Tuning a helical minibinder against a carboxymuconolactone decarboxylase family protein

The target was a carboxymuconolactone decarboxylase family protein from Actinomycetota: MTDAPRLRKLAAADLEPGQLALYEAITGPLAQAPLPFQVVDAAGGLEGPFNGYLRQPILGTALLALGSAVGGGMSLSGRERELAILVVAAHQRGDFMRYAHEAIGLEVGLTEVELEALRGGRLDVFVDEHEQAVAQITQQLVTSGDLDDDAYRAAVDALGEATLFELLTLVGFYFTLALQMRVFRVGVPADS

The starting design was a 64-residue minibinder: EDIEDLAPDDNGSSEENFKKLFMLLSKYIELDKKIRSGDASEEDVEKIKEAAKLIVEHFIKSFR

Predicted structure:
């Protein structure tokens, strides 16, 4: 079945010390944090991208560090980061990504109407000009992989170079996670 | 330089916290190499756990 998970969830007893360090950081402080999405299942298996991170723990740890940097933001607001992530998730059919980031989206003020629109690829619900630019630029990036000269100039005029760099980095990071989770057939947690 | 000093600082700038993240990742990689080569002490094993824990603490704050 093409929808079955492709990566076995690793048990703590089978982990090398570097893997175990990452595993314990996730099952401890991350799982205990008041986050609105599940990262560990009832059997101790890691959810979302984190089971895959154990396969290459140096890369997994680096992805956590980059995730911290892009997730903390520089110029983008929490709403703008989440709407961009949800545009990526819709295009890439990232079920776990949508599950987690709709929950975070509600916490940063995205509404149910906005979430429904994002699922359908509709961006006209965003009336703030800066948010509109983020949504539209992200849509162009996921569909075409680039910005032509006119779109690039409009993006720089709307966001500035620094914010555009931030958005490109955020989109690329979540594209990477979506690719990993799609290829490994990662779904949503069973109790979601 | 100590790993404990690299915890996220709620009052620190994003740049300061990002520098801490880079140092934590560098330490994690260094310690992982020692462990895989068989050169690690018990102290090194505890340090990699602390580095991973602190990287995750930075990651948790990114959702706020």
């Amino acid at each position: 079945m093409t929808d079955a998970p492709r990566l076995r969830k690793l048990a703590a007893a089978d982990l090398e010390p570097g893997q175990l360090a990452l595993y314990e950081a996730i099952t401890g402080p991350l799982a205990q944090a008041p986050l609105p999405f599940q990262v560990v299942d009832a059997a101790g298996g890691l959810e979302g991208p984190f089971n895959g991170y154990l396969r290459q723990p140096i890369l997994g740890t680096a992805l956590l560090a980059l995730g911290s940097a892009v997730g903390g933001g520089m110029s983008l607001s929490g709403r703008e980061r989440e709407l961009a992530i949800l545009v990526v998730a819709a295009h890439q059919r990232g079920d776990f990504m949508r599950y987690a980031h709709e929950a975070i989206g509600l916490e940063v003020g995205l509404t149910e109407v906005e979430l429904e629109a994002l699922r359908g690829g509709r961006l006209d619900v965003f009336v703030d000009e800066h948010e509109q630019a983020v949504a539209q630029i992200t849509q162009q990036l996921v569909t075409s992989g680039d910005l032509d000269d006119d779109a690039y100039r409009a993006a720089v005029d709307a966001l500035g170079e620094a914010t555009l760099f931030e958005l490109l980095t955020l989109v690329g990071f979540y594209f990477t996670l979506a690719l990993q989770m799609r290829v490994f057939r990662v779904g949503v947690p069973a109790d979601s | 330089e100590d790993i404990e000093d690299l915890a996220p600082d709620d009052n620190g700038s994003s740049e300061e916290n990002f520098k801490k993240l880079f140092m934590l990742l560098s330490k994690y990689i260094e310690l992982d190499k020692k462990i895989r080569s068989g050169d690690a002490s018990e102290e090194d094993v505890e340090k990699i756990k602390e580095a991973a824990k602190l990287i995750v603490e930075h990651f948790i704050k990114s959702f706020r």

The site was mostly helical and rich in small side chains. The binder's first helix ran along target I58, T61, A62, A65 and A69. Its second helix crossed target A21 and A25, then placed binder F59 in a hydrophobic patch formed by target L30, F50, L64 and G67.

All structures and binding changes described here were computed, not measured. Each mutant was made from the running best and compared with it.

Binder L25E, compared with the starting design, was predicted to enhance affinity for the target. The leucine, in the first helix, had rested against target T61 and A62. Glutamate kept both contacts and added a hydrogen bond to T61, a plausible source of the gain, while binder F59 traded packing against target S68 for a backbone hydrogen bond. This mutant became the running best.

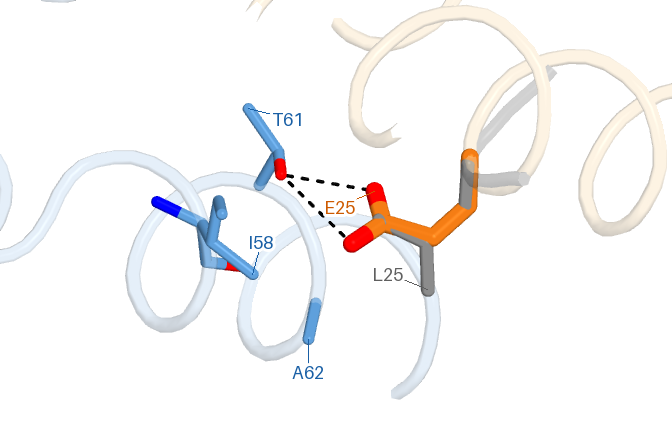
Binder L25E near target I58, T61 and A62, with the old side chain in gray, the new one in orange and target residues in blue. Each close-up shows one of several predicted models, with close polar atoms joined by dashes; some don't hold up in repeat predictions, and the text doesn't count them.

With binder L21E and F59M made together, predicted binding was far poorer. L21 had covered target A65, and F59 had occupied the hydrophobic patch, but the mutant could not be placed reliably on the target. A charge against a nonpolar surface or the loss of the aromatic ring could each have been costly. Neither mutation was kept.

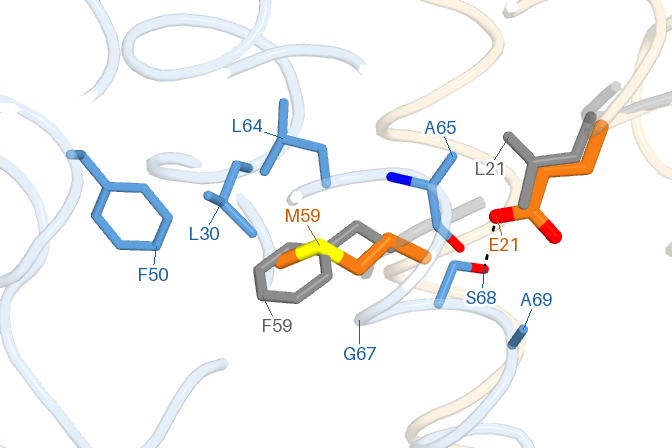
Binder F59M and L21E with target L30, F50, L64, A65 and their neighbors.

For binder L21F with K49H, the computed call was far worse, and the pair was dropped. Phenylalanine reached beyond target A65 to L64 and S68. Histidine, in the second helix, kept the lysine's contact with target A21, touched L20 and hydrogen-bonded to E24. Binder F59, however, lost its backbone hydrogen bond. The larger ring may have crowded the target helix, though the contacts alone did not explain so large a drop.

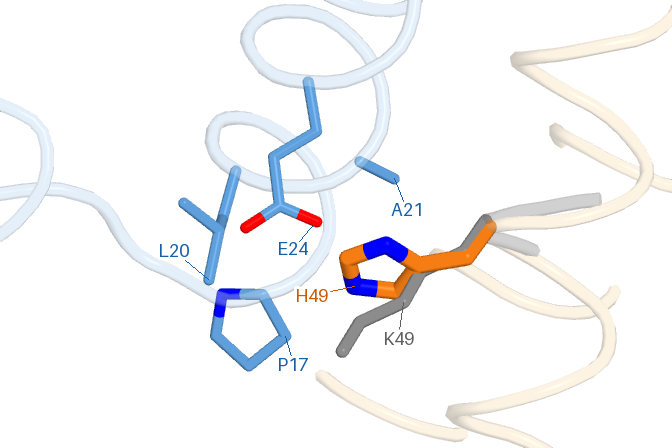
Binder K49H with target P17, L20, A21 and E24.

In silico, binder S14D did not appreciably alter affinity. Serine and aspartate alike only grazed target G73, so the new charge apparently had little to act on. The running best stood.

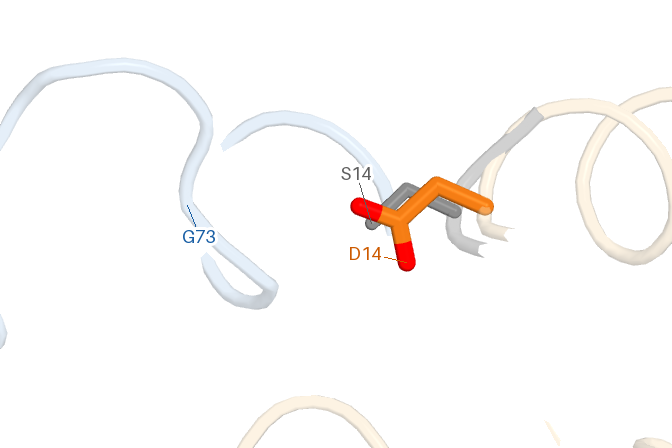
Binder S14D beside target G73.

Binder E25A with I48Q, compared with the running best, was predicted to reduce affinity sharply. E25 had contacted target T61 and A62, and I48 had lain against target A21. No dependable bound arrangement emerged for the mutant, and it was discarded. Alanine may have been too short to fill its place, or glutamine too polar to face a methyl group.

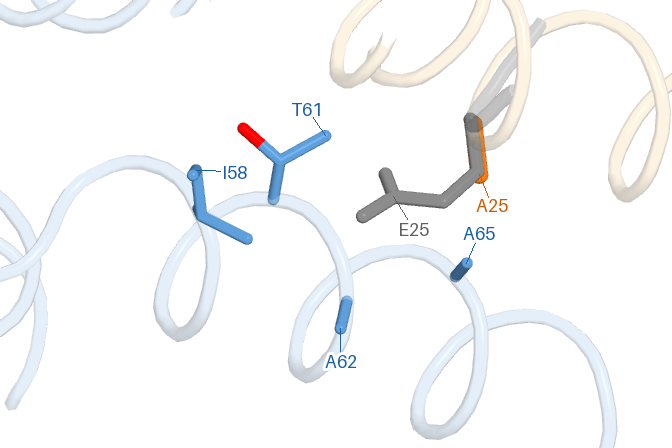
Binder E25A with target I58, T61, A62 and A65.

When binder I29T and K33N were made in the first helix, binding was expected to be better. Threonine kept the isoleucine's contact with target I58, and asparagine brushed the same residue, where lysine had had no lasting partner. These small differences offered no clear explanation. Both mutations were carried forward.

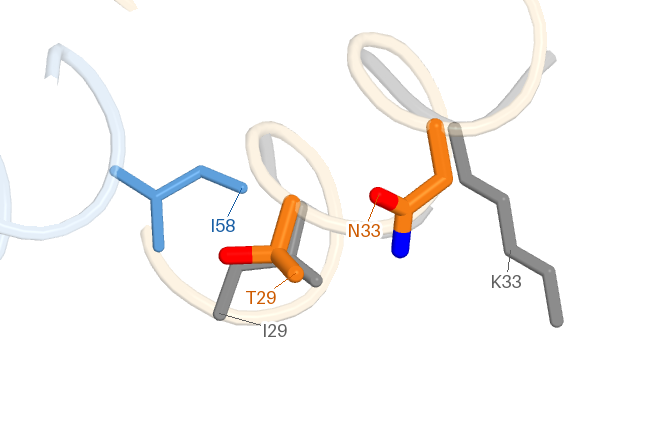
Binder I29T and K33N beside target I58.

For binder D10P, the prediction was no real difference. Proline restricts the backbone, but this loop position made no persistent contact with the target as either residue. The aspartate stayed.

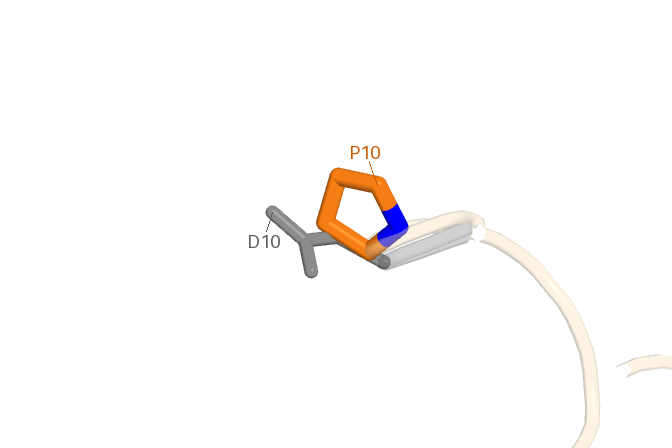
Binder D10P, with no target residue near enough to be drawn.

In silico, binder Y28F with H58I lowered affinity. Phenylalanine kept the tyrosine's packing against target G18, P57, I58 and T61 but, lacking a hydroxyl, lost the hydrogen bond to the G18 backbone. Binder position 58, in the second helix, only skimmed target S68 before and after, while binder F59 gained packing there. This mutant alone could not show which mutation was responsible, and neither was kept.

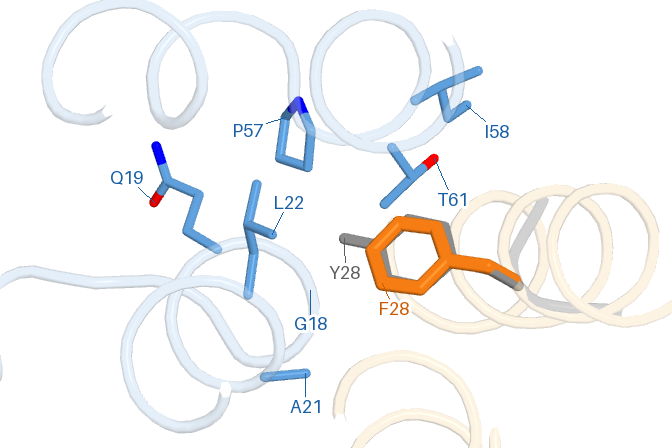
Binder Y28F with target residues including G18, P57, I58 and T61.

Binder F18L with V45L, compared with the running best, was predicted to enhance affinity. In the first helix, leucine took over the phenylalanine's contact with target A69. In the second, the longer leucine reached target P17, where valine had made no stable contact. Binder F22 also settled against target A65, and binder F59 exchanged its hydrogen bond to target S68 for packing.

There were losses too: binder E25 no longer hydrogen-bonded to target T61, and binder S62 left target G71. The added nonpolar contact may have outweighed them. This pair joined the running best.

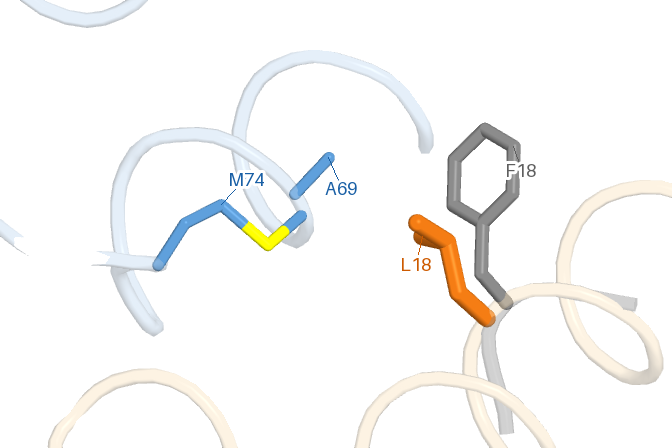
Binder F18L with target A69 and M74.

With binder Y28F made alone, predicted binding was comparable. The ring again held its contacts and lost the hydrogen bond to target G18, while binder F59 regained its hydrogen bond to target S68 and binder S62 returned to target G71. The hydroxyl therefore seemed dispensable, which cast suspicion on H58I in the earlier pair, although the background had since changed. Tyrosine was retained.

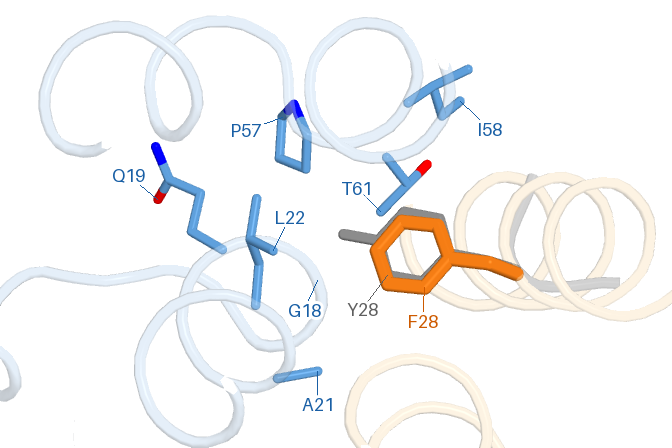
Binder Y28F among target G18, Q19, A21, L22, P57, I58 and T61.

For binder L21A with E25V, the computed call was better. Alanine still touched target A65, and valine kept the glutamate's contacts with target T61 and A62, though not A65. Binder F22 now reached target L66 and binder S62 met target G71, while binder F59 lost its packing against target S68.

Smaller side chains may have let the helices fit together more closely, and the glutamate had already lost the hydrogen bond that plausibly favored it. The gain could not be assigned to either mutation alone, and both were carried forward.

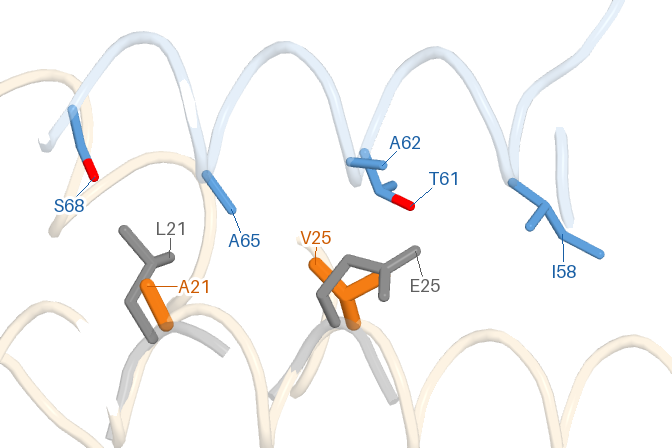
Binder E25V and L21A with target I58, T61, A62, A65 and S68.

In silico, binder S14H with F59Y left affinity about the same. Where serine had only grazed target G73 and M74, histidine lay against A69, G72 and M74 and hydrogen-bonded to the A69 backbone. Tyrosine filled the same patch as phenylalanine, with a backbone hydrogen bond to target S68. Binder A21 and F22 lost contact with target A65 and L66, respectively, perhaps offsetting these gains. The running best was unchanged.

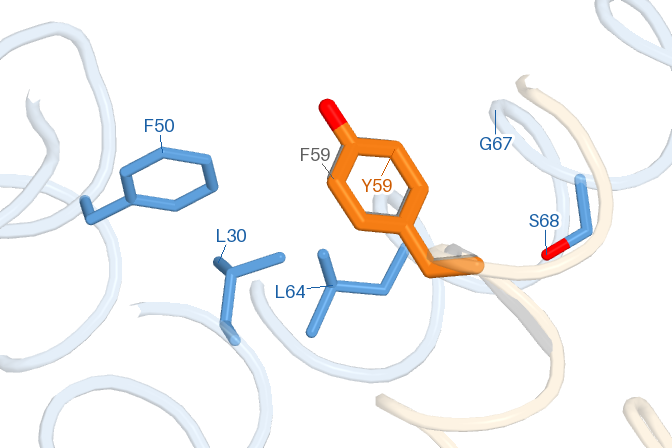
Binder F59Y with target L30, F50, L64, G67 and S68.

Binder Y28F, made on this newer running best, was predicted to preserve affinity. Once more the ring stayed in place without its hydrogen bond to target G18, and binder A21 slipped off target A65. The mutation was not adopted, but it again suggested that the hydroxyl added little.

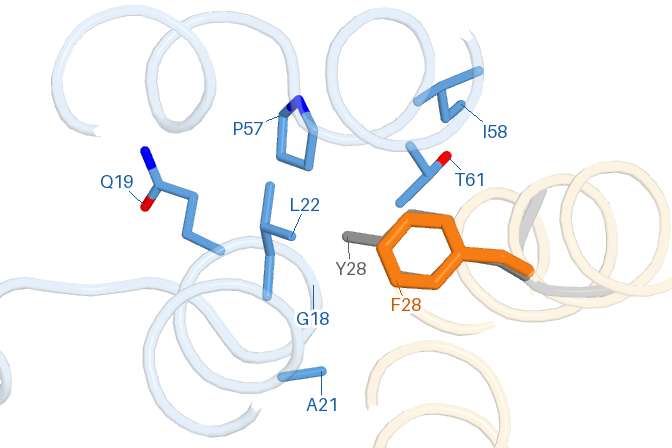
Binder Y28F near target G18, P57, I58, T61 and surrounding residues.

When binder A52G was made, binding was expected to be far poorer. The alanine, in the second helix, had sat against target A21, whereas glycine made only glancing contact with target A25. Binder Y28 moved from packing against target G18, P57 and I58 toward target A21 and L22, and binder V56 picked up target P29. Removing the methyl group probably left a gap that rearranged the interface, and glycine also tends to destabilize helices. The alanine stayed.

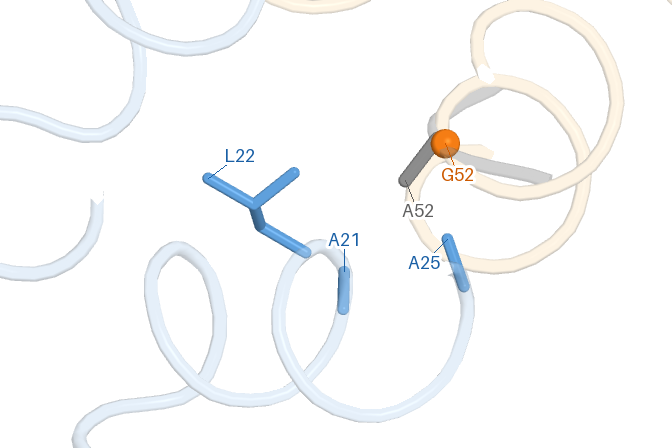
Binder A52G with target A21, L22 and A25.

For binder E1M with F63N, the prediction was essentially no difference. Position 1 had no lasting target contact either way. At the end of the second helix, asparagine gave up the phenylalanine's contacts with target L35, F37 and I104 and touched G71 instead. Binder A21, F22 and F59 also lost some packing. In possible compensation, binder L18 reached target S68, and binder F59 and S62 formed backbone hydrogen bonds with target S68 and G72, respectively. Neither mutation was kept.

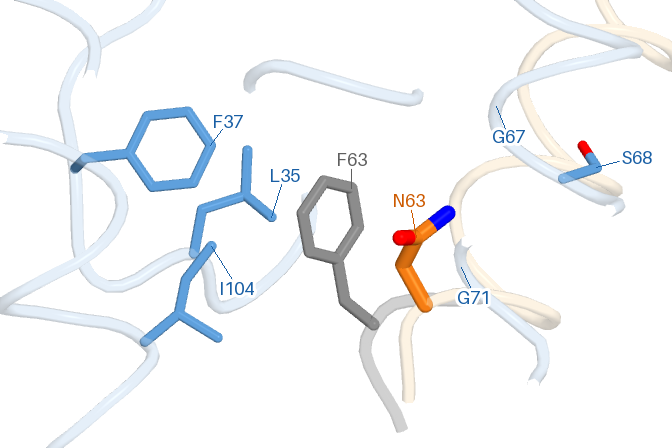
Binder F63N with target residues including L35, F37, G71 and I104.

The best design overall carried F18L, L21A, L25V, I29T, K33N and V45L, and was predicted to bind far better than the start, with a confidently modelled interface: EDIEDLAPDDNGSSEENLKKAFMLVSKYTELDNKIRSGDASEEDLEKIKEAAKLIVEHFIKSFR

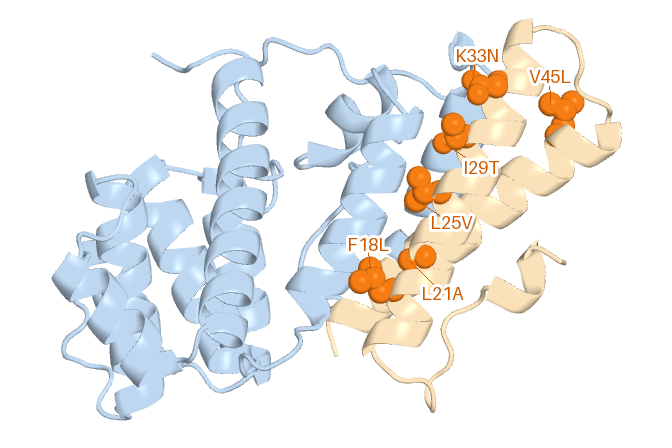
The whole final complex, with the target in pale blue, the binder in pale orange and side chains that differ from the start as orange spheres.

Against this target, the predictions favored a close, largely nonpolar fit. On the binder's first helix, that meant leucine at 18, alanine at 21 and valine at 25 along target A69, A65, A62 and T61, with binder F22 reaching target L66, although these substitutions arrived in pairs. At binder position 28, either tyrosine or phenylalanine served.

On the second helix, the clearest preference was alanine over glycine at 52, facing target A21. The favored design also set binder L45 against target P17, binder I48 against target A21, and an aromatic ring at binder 59 in the patch around target L30, F50 and L64. Binder positions 1, 10, 14 and 63 tolerated the changes tried.

Besides glycine at 52, the predictions argued against a charged or aromatic residue at binder 21, alanine at 25, glutamine at 48, isoleucine at 58 and methionine at 59, though each of these was seen only alongside another mutation. Extra hydrogen bonds and contacts did not reliably improve predicted binding, and the fit between the helices appeared to matter more.